# Designing a minibinder for an Eggerthellaceae nitroreductase

The target was a nitroreductase from Eggerthellaceae, or possibly one domain of it.

Target sequence: MTEATESKTFLEMTRDRWSVRRFSDQQISAEHMDRILEAGRNAPSACNYQPQRILVLQSDEAIATVRGVTGWAFNAPTVLLVCSDLTESWKNPDGCDSAEVDATIALDHMMMEAWECGVGSTWVRGFDERVMRKAFNVPDTWKIVALMPMGYPSEQARPSRWHFKRKSNEDLYRFL

Starting minibinder: MSDEELREAINEISFALDGIRAFLYERGNAEGMELANEAIDYVVFLQDEDSQYDEELYEDLLRRIREQLAKE

The two are predicted to dock like this:
Amino acid sequence: MTEATESKTFLEMTRDRWSVRRFSDQQISAEHMDRILEAGRNAPSACNYQPQRILVLQSDEAIATVRGVTGWAFNAPTVLLVCSDLTESWKNPDGCDSAEVDATIALDHMMMEAWECGVGSTWVRGFDERVMRKAFNVPDTWKIVALMPMGYPSEQARPSRWHFKRKSNEDLYRFL
Amino acid sequence: MSDEELREAINEISFALDGIRAFLYERGNAEGMELANEAIDYVVFLQDEDSQYDEELYEDLLRRIREQLAKE
């Protein structure tokens, strides 16, 4: 990541962003955190029910705990524990529940605003849900959706070599 | 080694190390747990562009993990 470039368009950010897994020790500033949280708060959700429930793990104790629950928190100084309240999500009569989709959209907004602030992140789904729930007293009515370790990238951070291998438009889209 | 073989190997080794991390965590062995986390980080970072394999570092991590497991 380079900070010499001025503000980029959203499309340019979608090209430039990559999953960061090596972080500086420096904690995310209050200003940047406020922007990231606002982006998540502004995310769309089915019927505007806003079922996302996010624990922002930053204390030494919380970080030590999450590192005990999963091997993929890396050295991030902040980890988002992203949940969705199943009692407040929109539900299709056919059994579809928007809880995970809505929380995922909120997290994606936060990820992109983080990148705009110079804050890197990665999505993690590798954890024992029962252990995580107990460790952070997550209510039974909340679905645990993902973790997002985040922080300023270290100088050693590099994108995965696979990040730049994109499928073609013909593979991804069909006009009908 | 193909990219697909490397990706599979990283996944398999990472999950094995995560199992060791979980075992050491459950035993209250914080030092061992953190060594396992460092090893997981190292294995994951092999996917990075311009990654440098440091055999001496990785073998030292595994040796130290074995020492912690021997205490349990």

All structures and binding outcomes here came from computer predictions, not measurements.

## 1. R21S/M33D/D48A

R21S/M33D/D48A was predicted to be very harmful, and the starting design remained the incumbent, the best so far. The binder's Arg21 had hydrogen-bonded to the backbone of target Gly68 and Val69, its Met33 had rested against target Arg67 and Gly68, and its Asp48 had formed a salt bridge with target Arg22. The mutant could not be placed reliably on the target. Shortening all three side chains probably removed too much support, though no single substitution could be blamed.

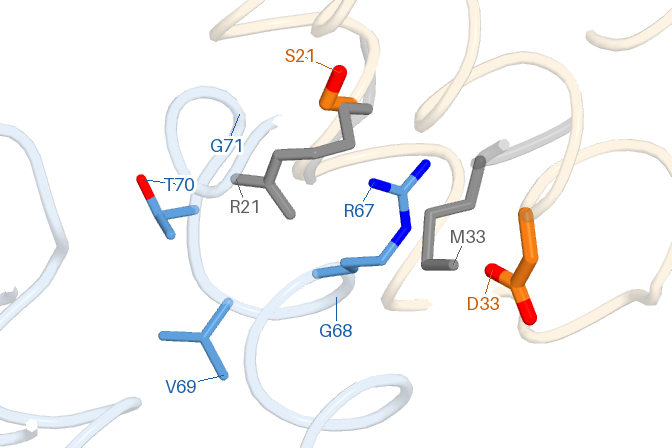
R21S and M33D are overlaid on the earlier pose beside target Arg67 to Gly71, with old side chains gray, new ones orange and target residues blue. Dashes in these pictures mark polar contacts in a single prediction; only those that persist from model to model count as bonds in the text.

## 2. L6F/S51V

The prediction for L6F/S51V was harmless, with no real change, so the incumbent stayed. In the binder's first helix, Phe6 lay against target Trp162 as leucine had, suggesting that either hydrophobic side chain suited the indole ring. In the binder's loop, Val51 gave up serine's hydrogen bond to target Arg161 and only grazed that residue.

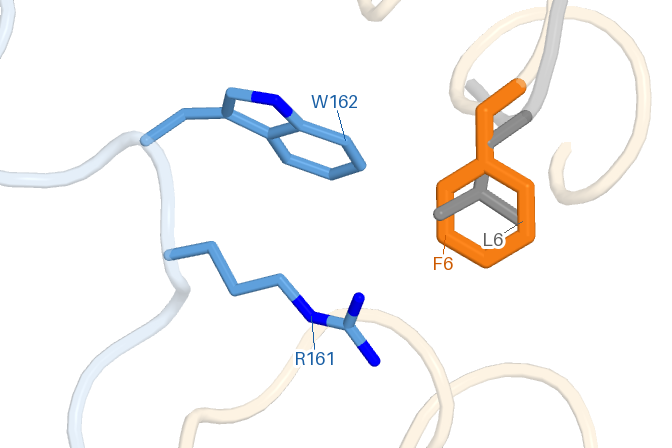
L6F is shown with target Arg161 and Trp162.

## 3. M33Q/F45D

M33Q/F45D, both in the binder's second helix, was predicted to be harmless but no improvement, and was not kept. Gln33 retained contact with target Gly68 but not Arg67. Phe45 had touched target Arg21, Arg22 and Phe74, whereas Asp45 reached only Arg22, forming a salt bridge. The new charge pair may have offset the lost packing.

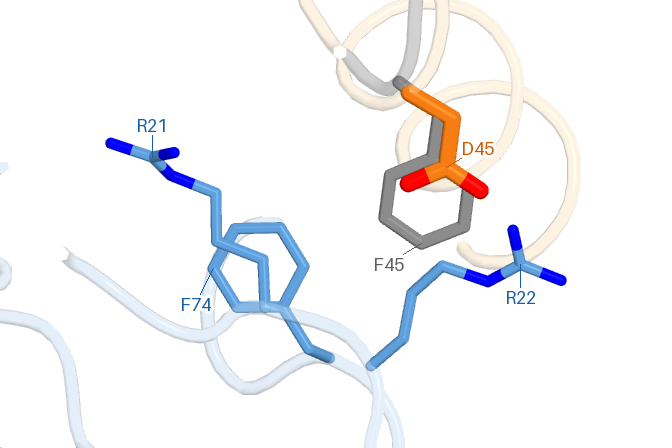
F45D appears with target Arg21, Arg22 and Phe74.

## 4. L6N/V44I/F45L

Predicted to be harmful, L6N/V44I/F45L was discarded. On the binder, polar Asn6 lost steady contact with target Trp162, while Ile44 added target Trp72 to valine's contact with Phe74. Binder Leu45 touched only target Arg22 and offered no compensating charge. The losses at positions 6 and 45 were plausible causes, but this mutant could not separate them.

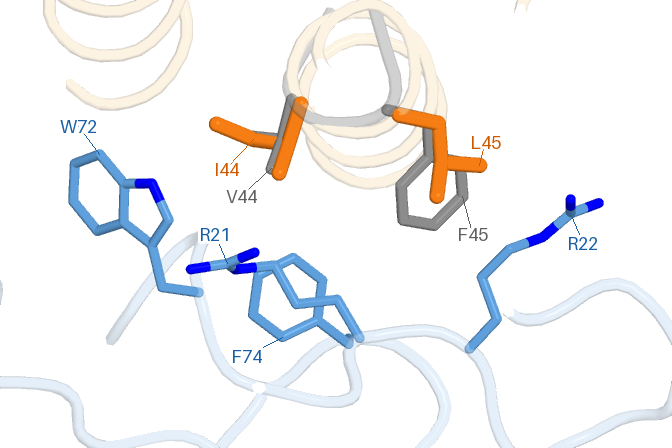
V44I and F45L are drawn with target Arg21, Arg22, Trp72 and Phe74.

## 5. D3W

D3W was predicted to be harmful, leaving the incumbent in place. Near the start of the binder's first helix, Asp3 had touched target Trp162 and formed a salt bridge with Lys165. Tryptophan touched both but could not pair with the lysine's charge, which probably mattered more than added bulk. Binder Gln47 also lost its hydrogen bond to target Ser160.

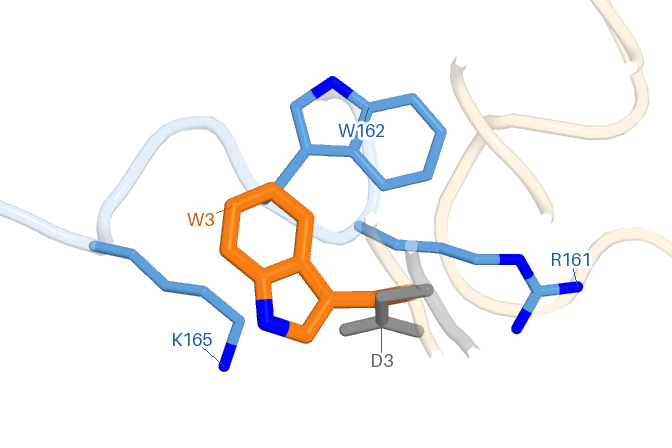
D3W is shown beside target Arg161, Trp162 and Lys165.

## 6. D48N

The model rated D48N harmful, and it was dropped. Asn48, in the binder's loop, kept aspartate's contact with target Arg158 and its backbone hydrogen bond to Arg161, but lost the salt bridge to Arg22. Binder Phe45 also slipped off target Arg21 and Phe74. Because asparagine is similar in size but neutral, negative charge seemed valuable among these arginines.

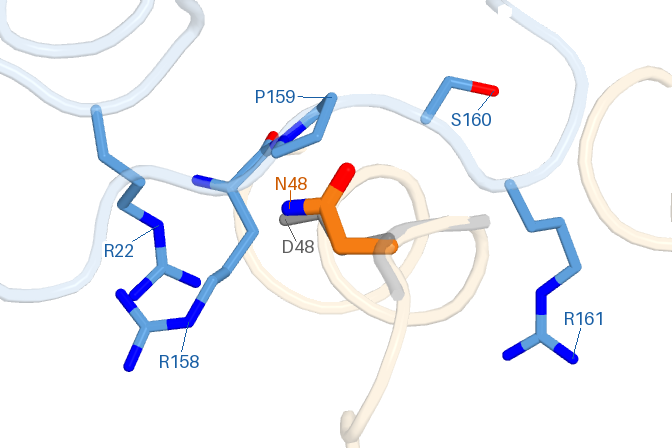
D48N appears with target Arg22 and Arg158 to Arg161.

## 7. A22Y/I40M

A22Y/I40M was predicted to be helpful and became the incumbent. In the binder's first helix, Ala22 had made no lasting contact, whereas the larger Tyr22 reached hydrophobic target Val131. In the second helix, Met40 covered target Gly71 and Trp72 as isoleucine had. Binder Arg21 gained a hydrogen bond to the backbone of target Arg67, while binder Glu34 and Asn37 lost their bonds to that residue. The added tyrosine contact offered one explanation, but neither substitution was tested alone.

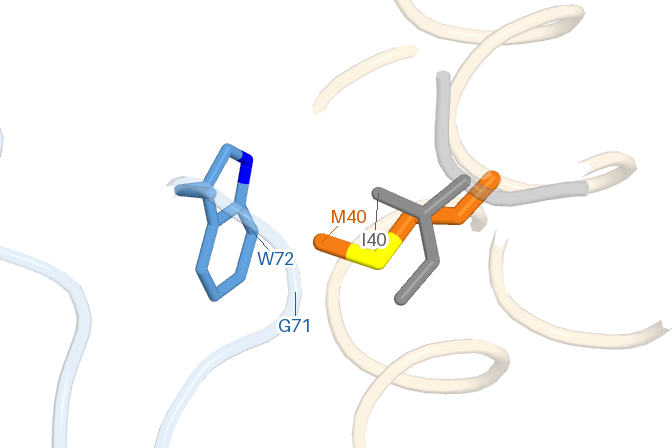
I40M is drawn against target Gly71 and Trp72.

## 8. S14G

S14G came out as harmful in the prediction and was not carried forward. Both serine and glycine at this first-helix position only brushed target Trp72, so the local contact explained little. Glycine's flexibility may have destabilized the helix. Elsewhere, a few contacts formed, but binder Phe45 and Gln47 lost some of theirs.

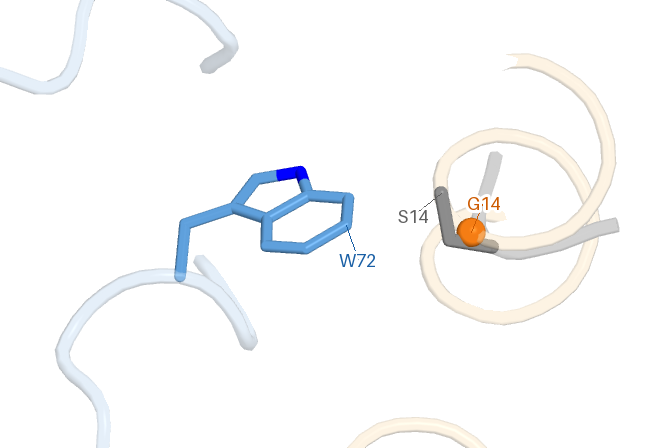
S14G is shown next to target Trp72.

## 9. R7M

With R7M, the predicted effect was harmless and the incumbent was unchanged. Met7, in the binder's first helix, leaned on target Trp162 just as arginine had. This suggested that the long side chain supplied the contact and its positive charge was dispensable.

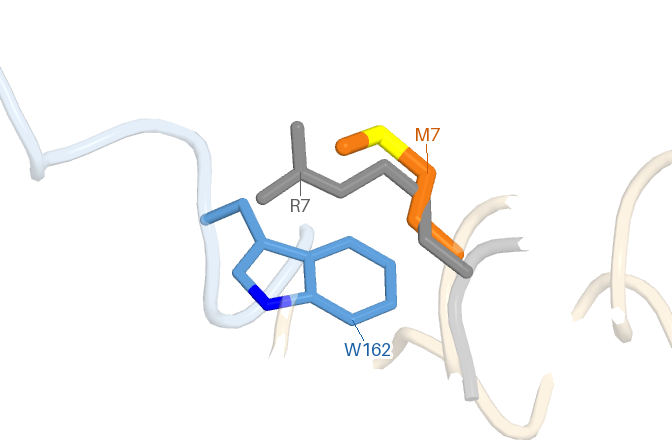
R7M appears beside target Trp162.

## 10. D48N

Tried on the current incumbent, D48N was again predicted to be harmful and was set aside. This time binder Asp48 had no salt bridge to lose, and asparagine preserved its contacts with target Arg158 and Arg161. That one bridge therefore could not explain both results, although longer-range attraction to the arginines might. Binder Phe45 again lost target Arg21 and Phe74.

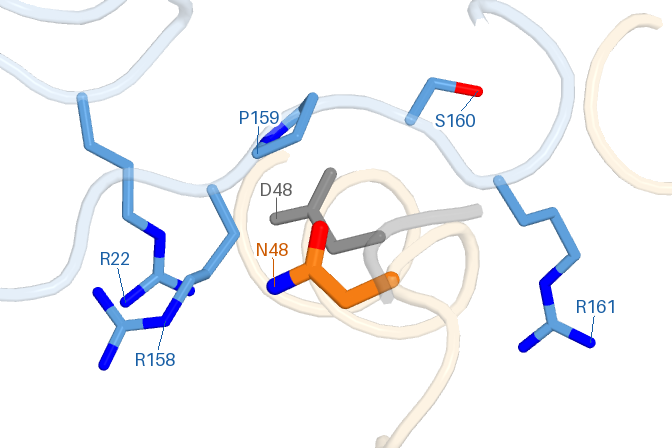
D48N is drawn with target Arg22 and Arg158 to Arg161.

## 11. L6R

L6R was predicted to be very harmful, so the incumbent stood. Binder Arg6 still touched target Trp162 but brought a positive charge close to target Arg161. Repulsion was the likely cause, consistent with the tolerance of uncharged phenylalanine here. Binder Phe45 and Gln47 also lost contacts.

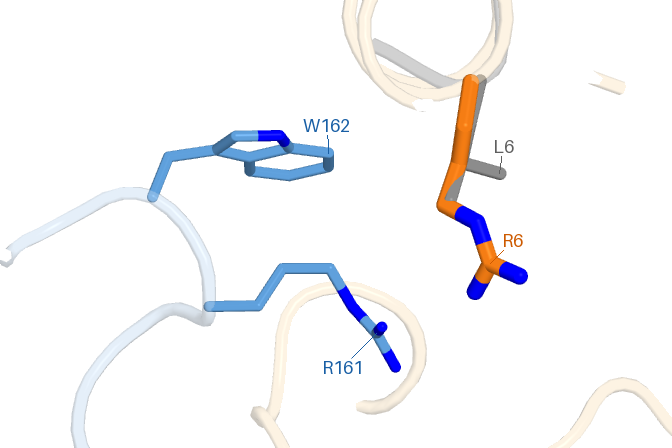
L6R is shown with target Arg161 and Trp162.

## 12. V44I

On its own, V44I was predicted to be helpful, and this mutant became the incumbent. Ile44, in the binder's second helix, rested on target Phe74 as valine had. No new partner explained the gain, though the extra carbon may have fitted the aromatic surface more snugly. The result suggested that the other substitutions had caused the harm in mutant 4.

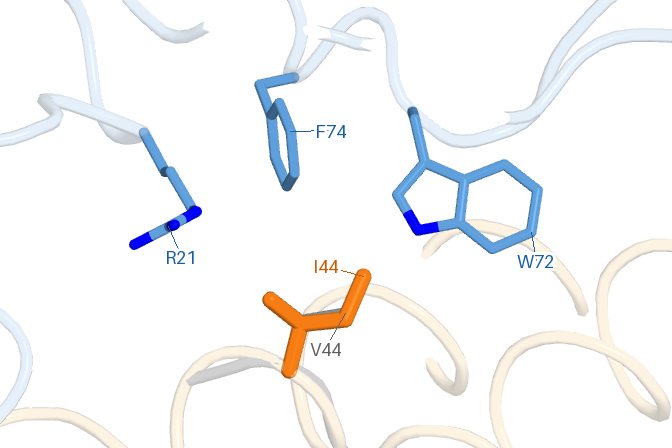
V44I appears with target Arg21, Trp72 and Phe74.

## 13. A30E/N37Q

A30E/N37Q was harmless by prediction, bringing no gain, and was not adopted. Position 30, in the binder's second helix, made no steady target contact as either residue. In the incumbent, binder Asn37 touched target Gly71 and hydrogen-bonded to its backbone, and the longer amide of Gln37 did the same.

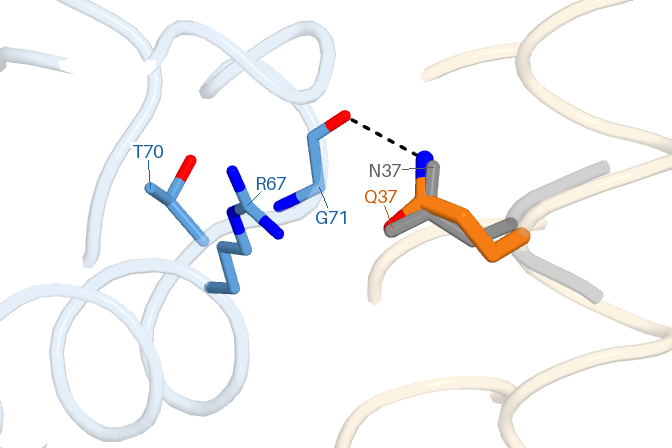
N37Q is shown with target Arg67, Thr70 and Gly71.

## 14. S14T

The predicted effect of S14T was harmless, and the binder kept its serine. Threonine likewise only skimmed target Trp72. Its tolerance, unlike glycine's, fitted the idea that this position mattered more for the helix than for direct contact.

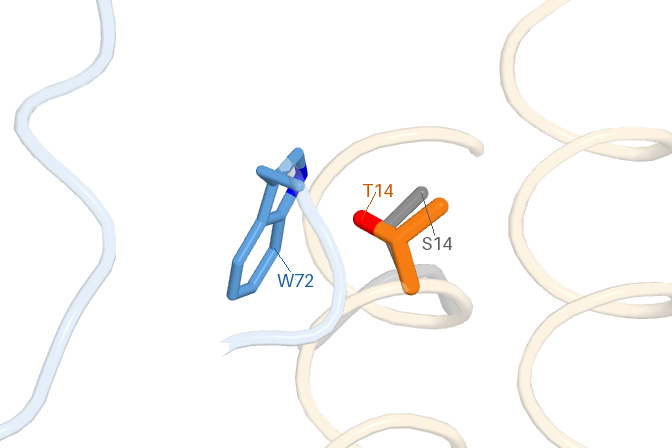
S14T is drawn beside target Trp72.

## 15. N37Q

N37Q alone was predicted to be harmless and did not displace the incumbent. Binder Gln37 preserved the backbone hydrogen bond to target Gly71, so either amide appeared adequate. A few contacts formed elsewhere, including binder Ile44 with target Trp72, without a clear benefit.

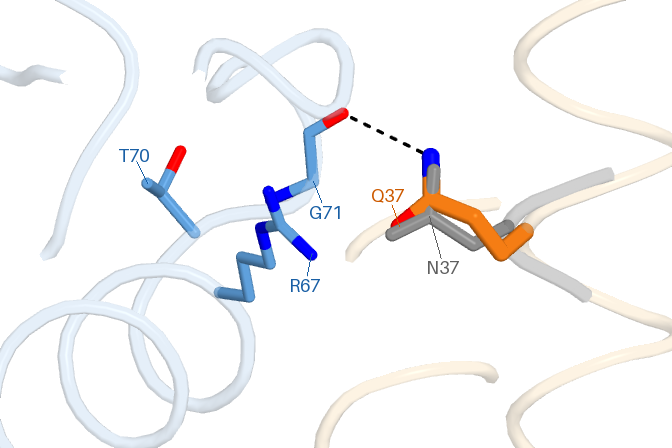
N37Q appears beside target Arg67, Thr70 and Gly71.

## 16. S14T/E38Q

Predictions put S14T/E38Q level with the incumbent, making it harmless, and it was not retained. Binder Thr14 again made only glancing contact with target Trp72. Position 38, in the binder's second helix, had no steady target partner before or after, which probably explained why its charge could be removed.

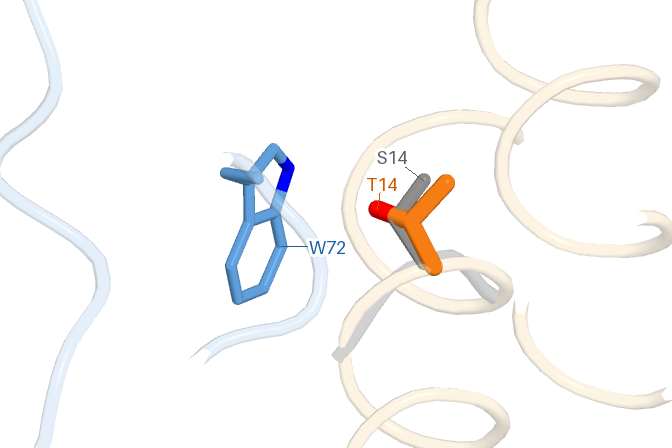
S14T is shown with target Trp72.

## 17. I13T/N37Q/S51G

I13T/N37Q/S51G was predicted to be helpful and took over as the incumbent. Binder position 13, in the first helix, still made no steady target contact, and Gln37 kept the bond to target Gly71. Gly51 hydrogen-bonded through its backbone to target Arg161, serine's former partner. Binder Asp50 gained a salt bridge with target Arg158, and binder Tyr22 reached target Val69. Glycine may have let the loop settle against the arginines. N37Q alone had changed little, but the other two substitutions were never isolated.

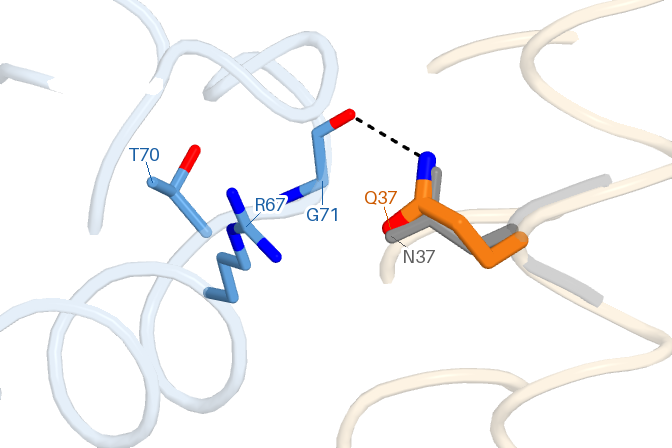
N37Q is drawn with target Arg67, Thr70 and Gly71.

## 18. R7M/R21F/Q37E

R7M/R21F/Q37E was predicted to be very harmful and was rejected. No reliable bound arrangement emerged. Binder Arg21 had hydrogen-bonded to the backbone of target Arg67, Gly68 and Val69, and binder Gln37 to that of Gly71. Neither phenylalanine nor charged glutamate can normally donate a side-chain hydrogen bond. Since R7M alone had been harmless against target Trp162, these two substitutions were the likelier causes.

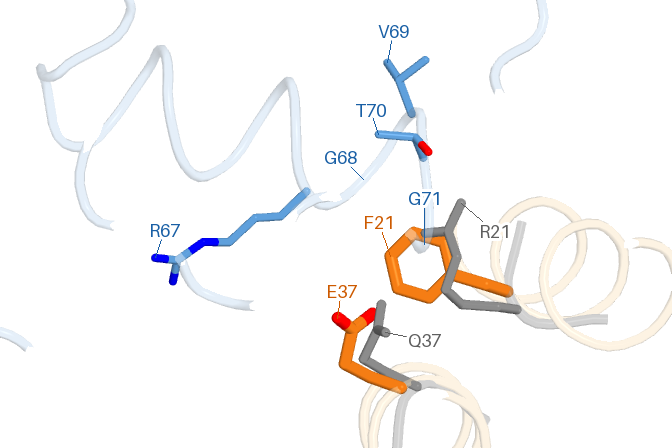
R21F and Q37E are overlaid on the earlier pose beside target Arg67 to Gly71.

## The best design

Mutant 17 was the best overall, carrying I13T/A22Y/N37Q/I40M/V44I/S51G. It was predicted to bind far better than the starting design, with a confidently modelled interface.

Final sequence: MSDEELREAINETSFALDGIRYFLYERGNAEGMELAQEAMDYVIFLQDEDGQYDEELYEDLLRRIREQLAKE

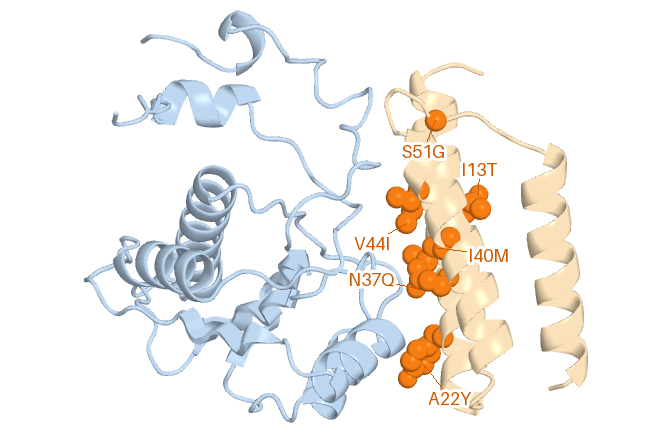
The final complex shows the target in pale blue, the binder in pale orange and side chains differing from the start as orange spheres.

## What this target wants from a binder

Along the target backbone from Arg67 to Gly71, the predictions favored hydrogen-bond donors: the binder's Arg21 and an amide at position 37, alongside Asp18, which also bonded to target Gly71. Both mutants that replaced binder Arg21 lost a reliable pose, although each carried other substitutions.

They also favored hydrophobic cover for the target's aromatic residues: leucine or phenylalanine at binder position 6 for Trp162, and isoleucine over valine at 44 for Phe74. Binder Tyr22, against target Val69 and Val131, and Met40, against target Trp72, were favored as a pair. Binder Phe45 spanned target Arg21, Arg22 and Phe74, though aspartate was tolerated there alongside M33Q.

Near the target's basic residues, the predictions favored acids, with binder Asp3 facing Lys165 and binder Asp48 near Arg22 and Arg158. Binder residues 46 to 51 held the target's Arg158 to Trp162 loop through backbone hydrogen bonds, packing and salt bridging. The changes to avoid, by these predictions, were neutralizing binder Asp3 or Asp48, placing a positive charge at position 6, and putting glycine at helical position 14.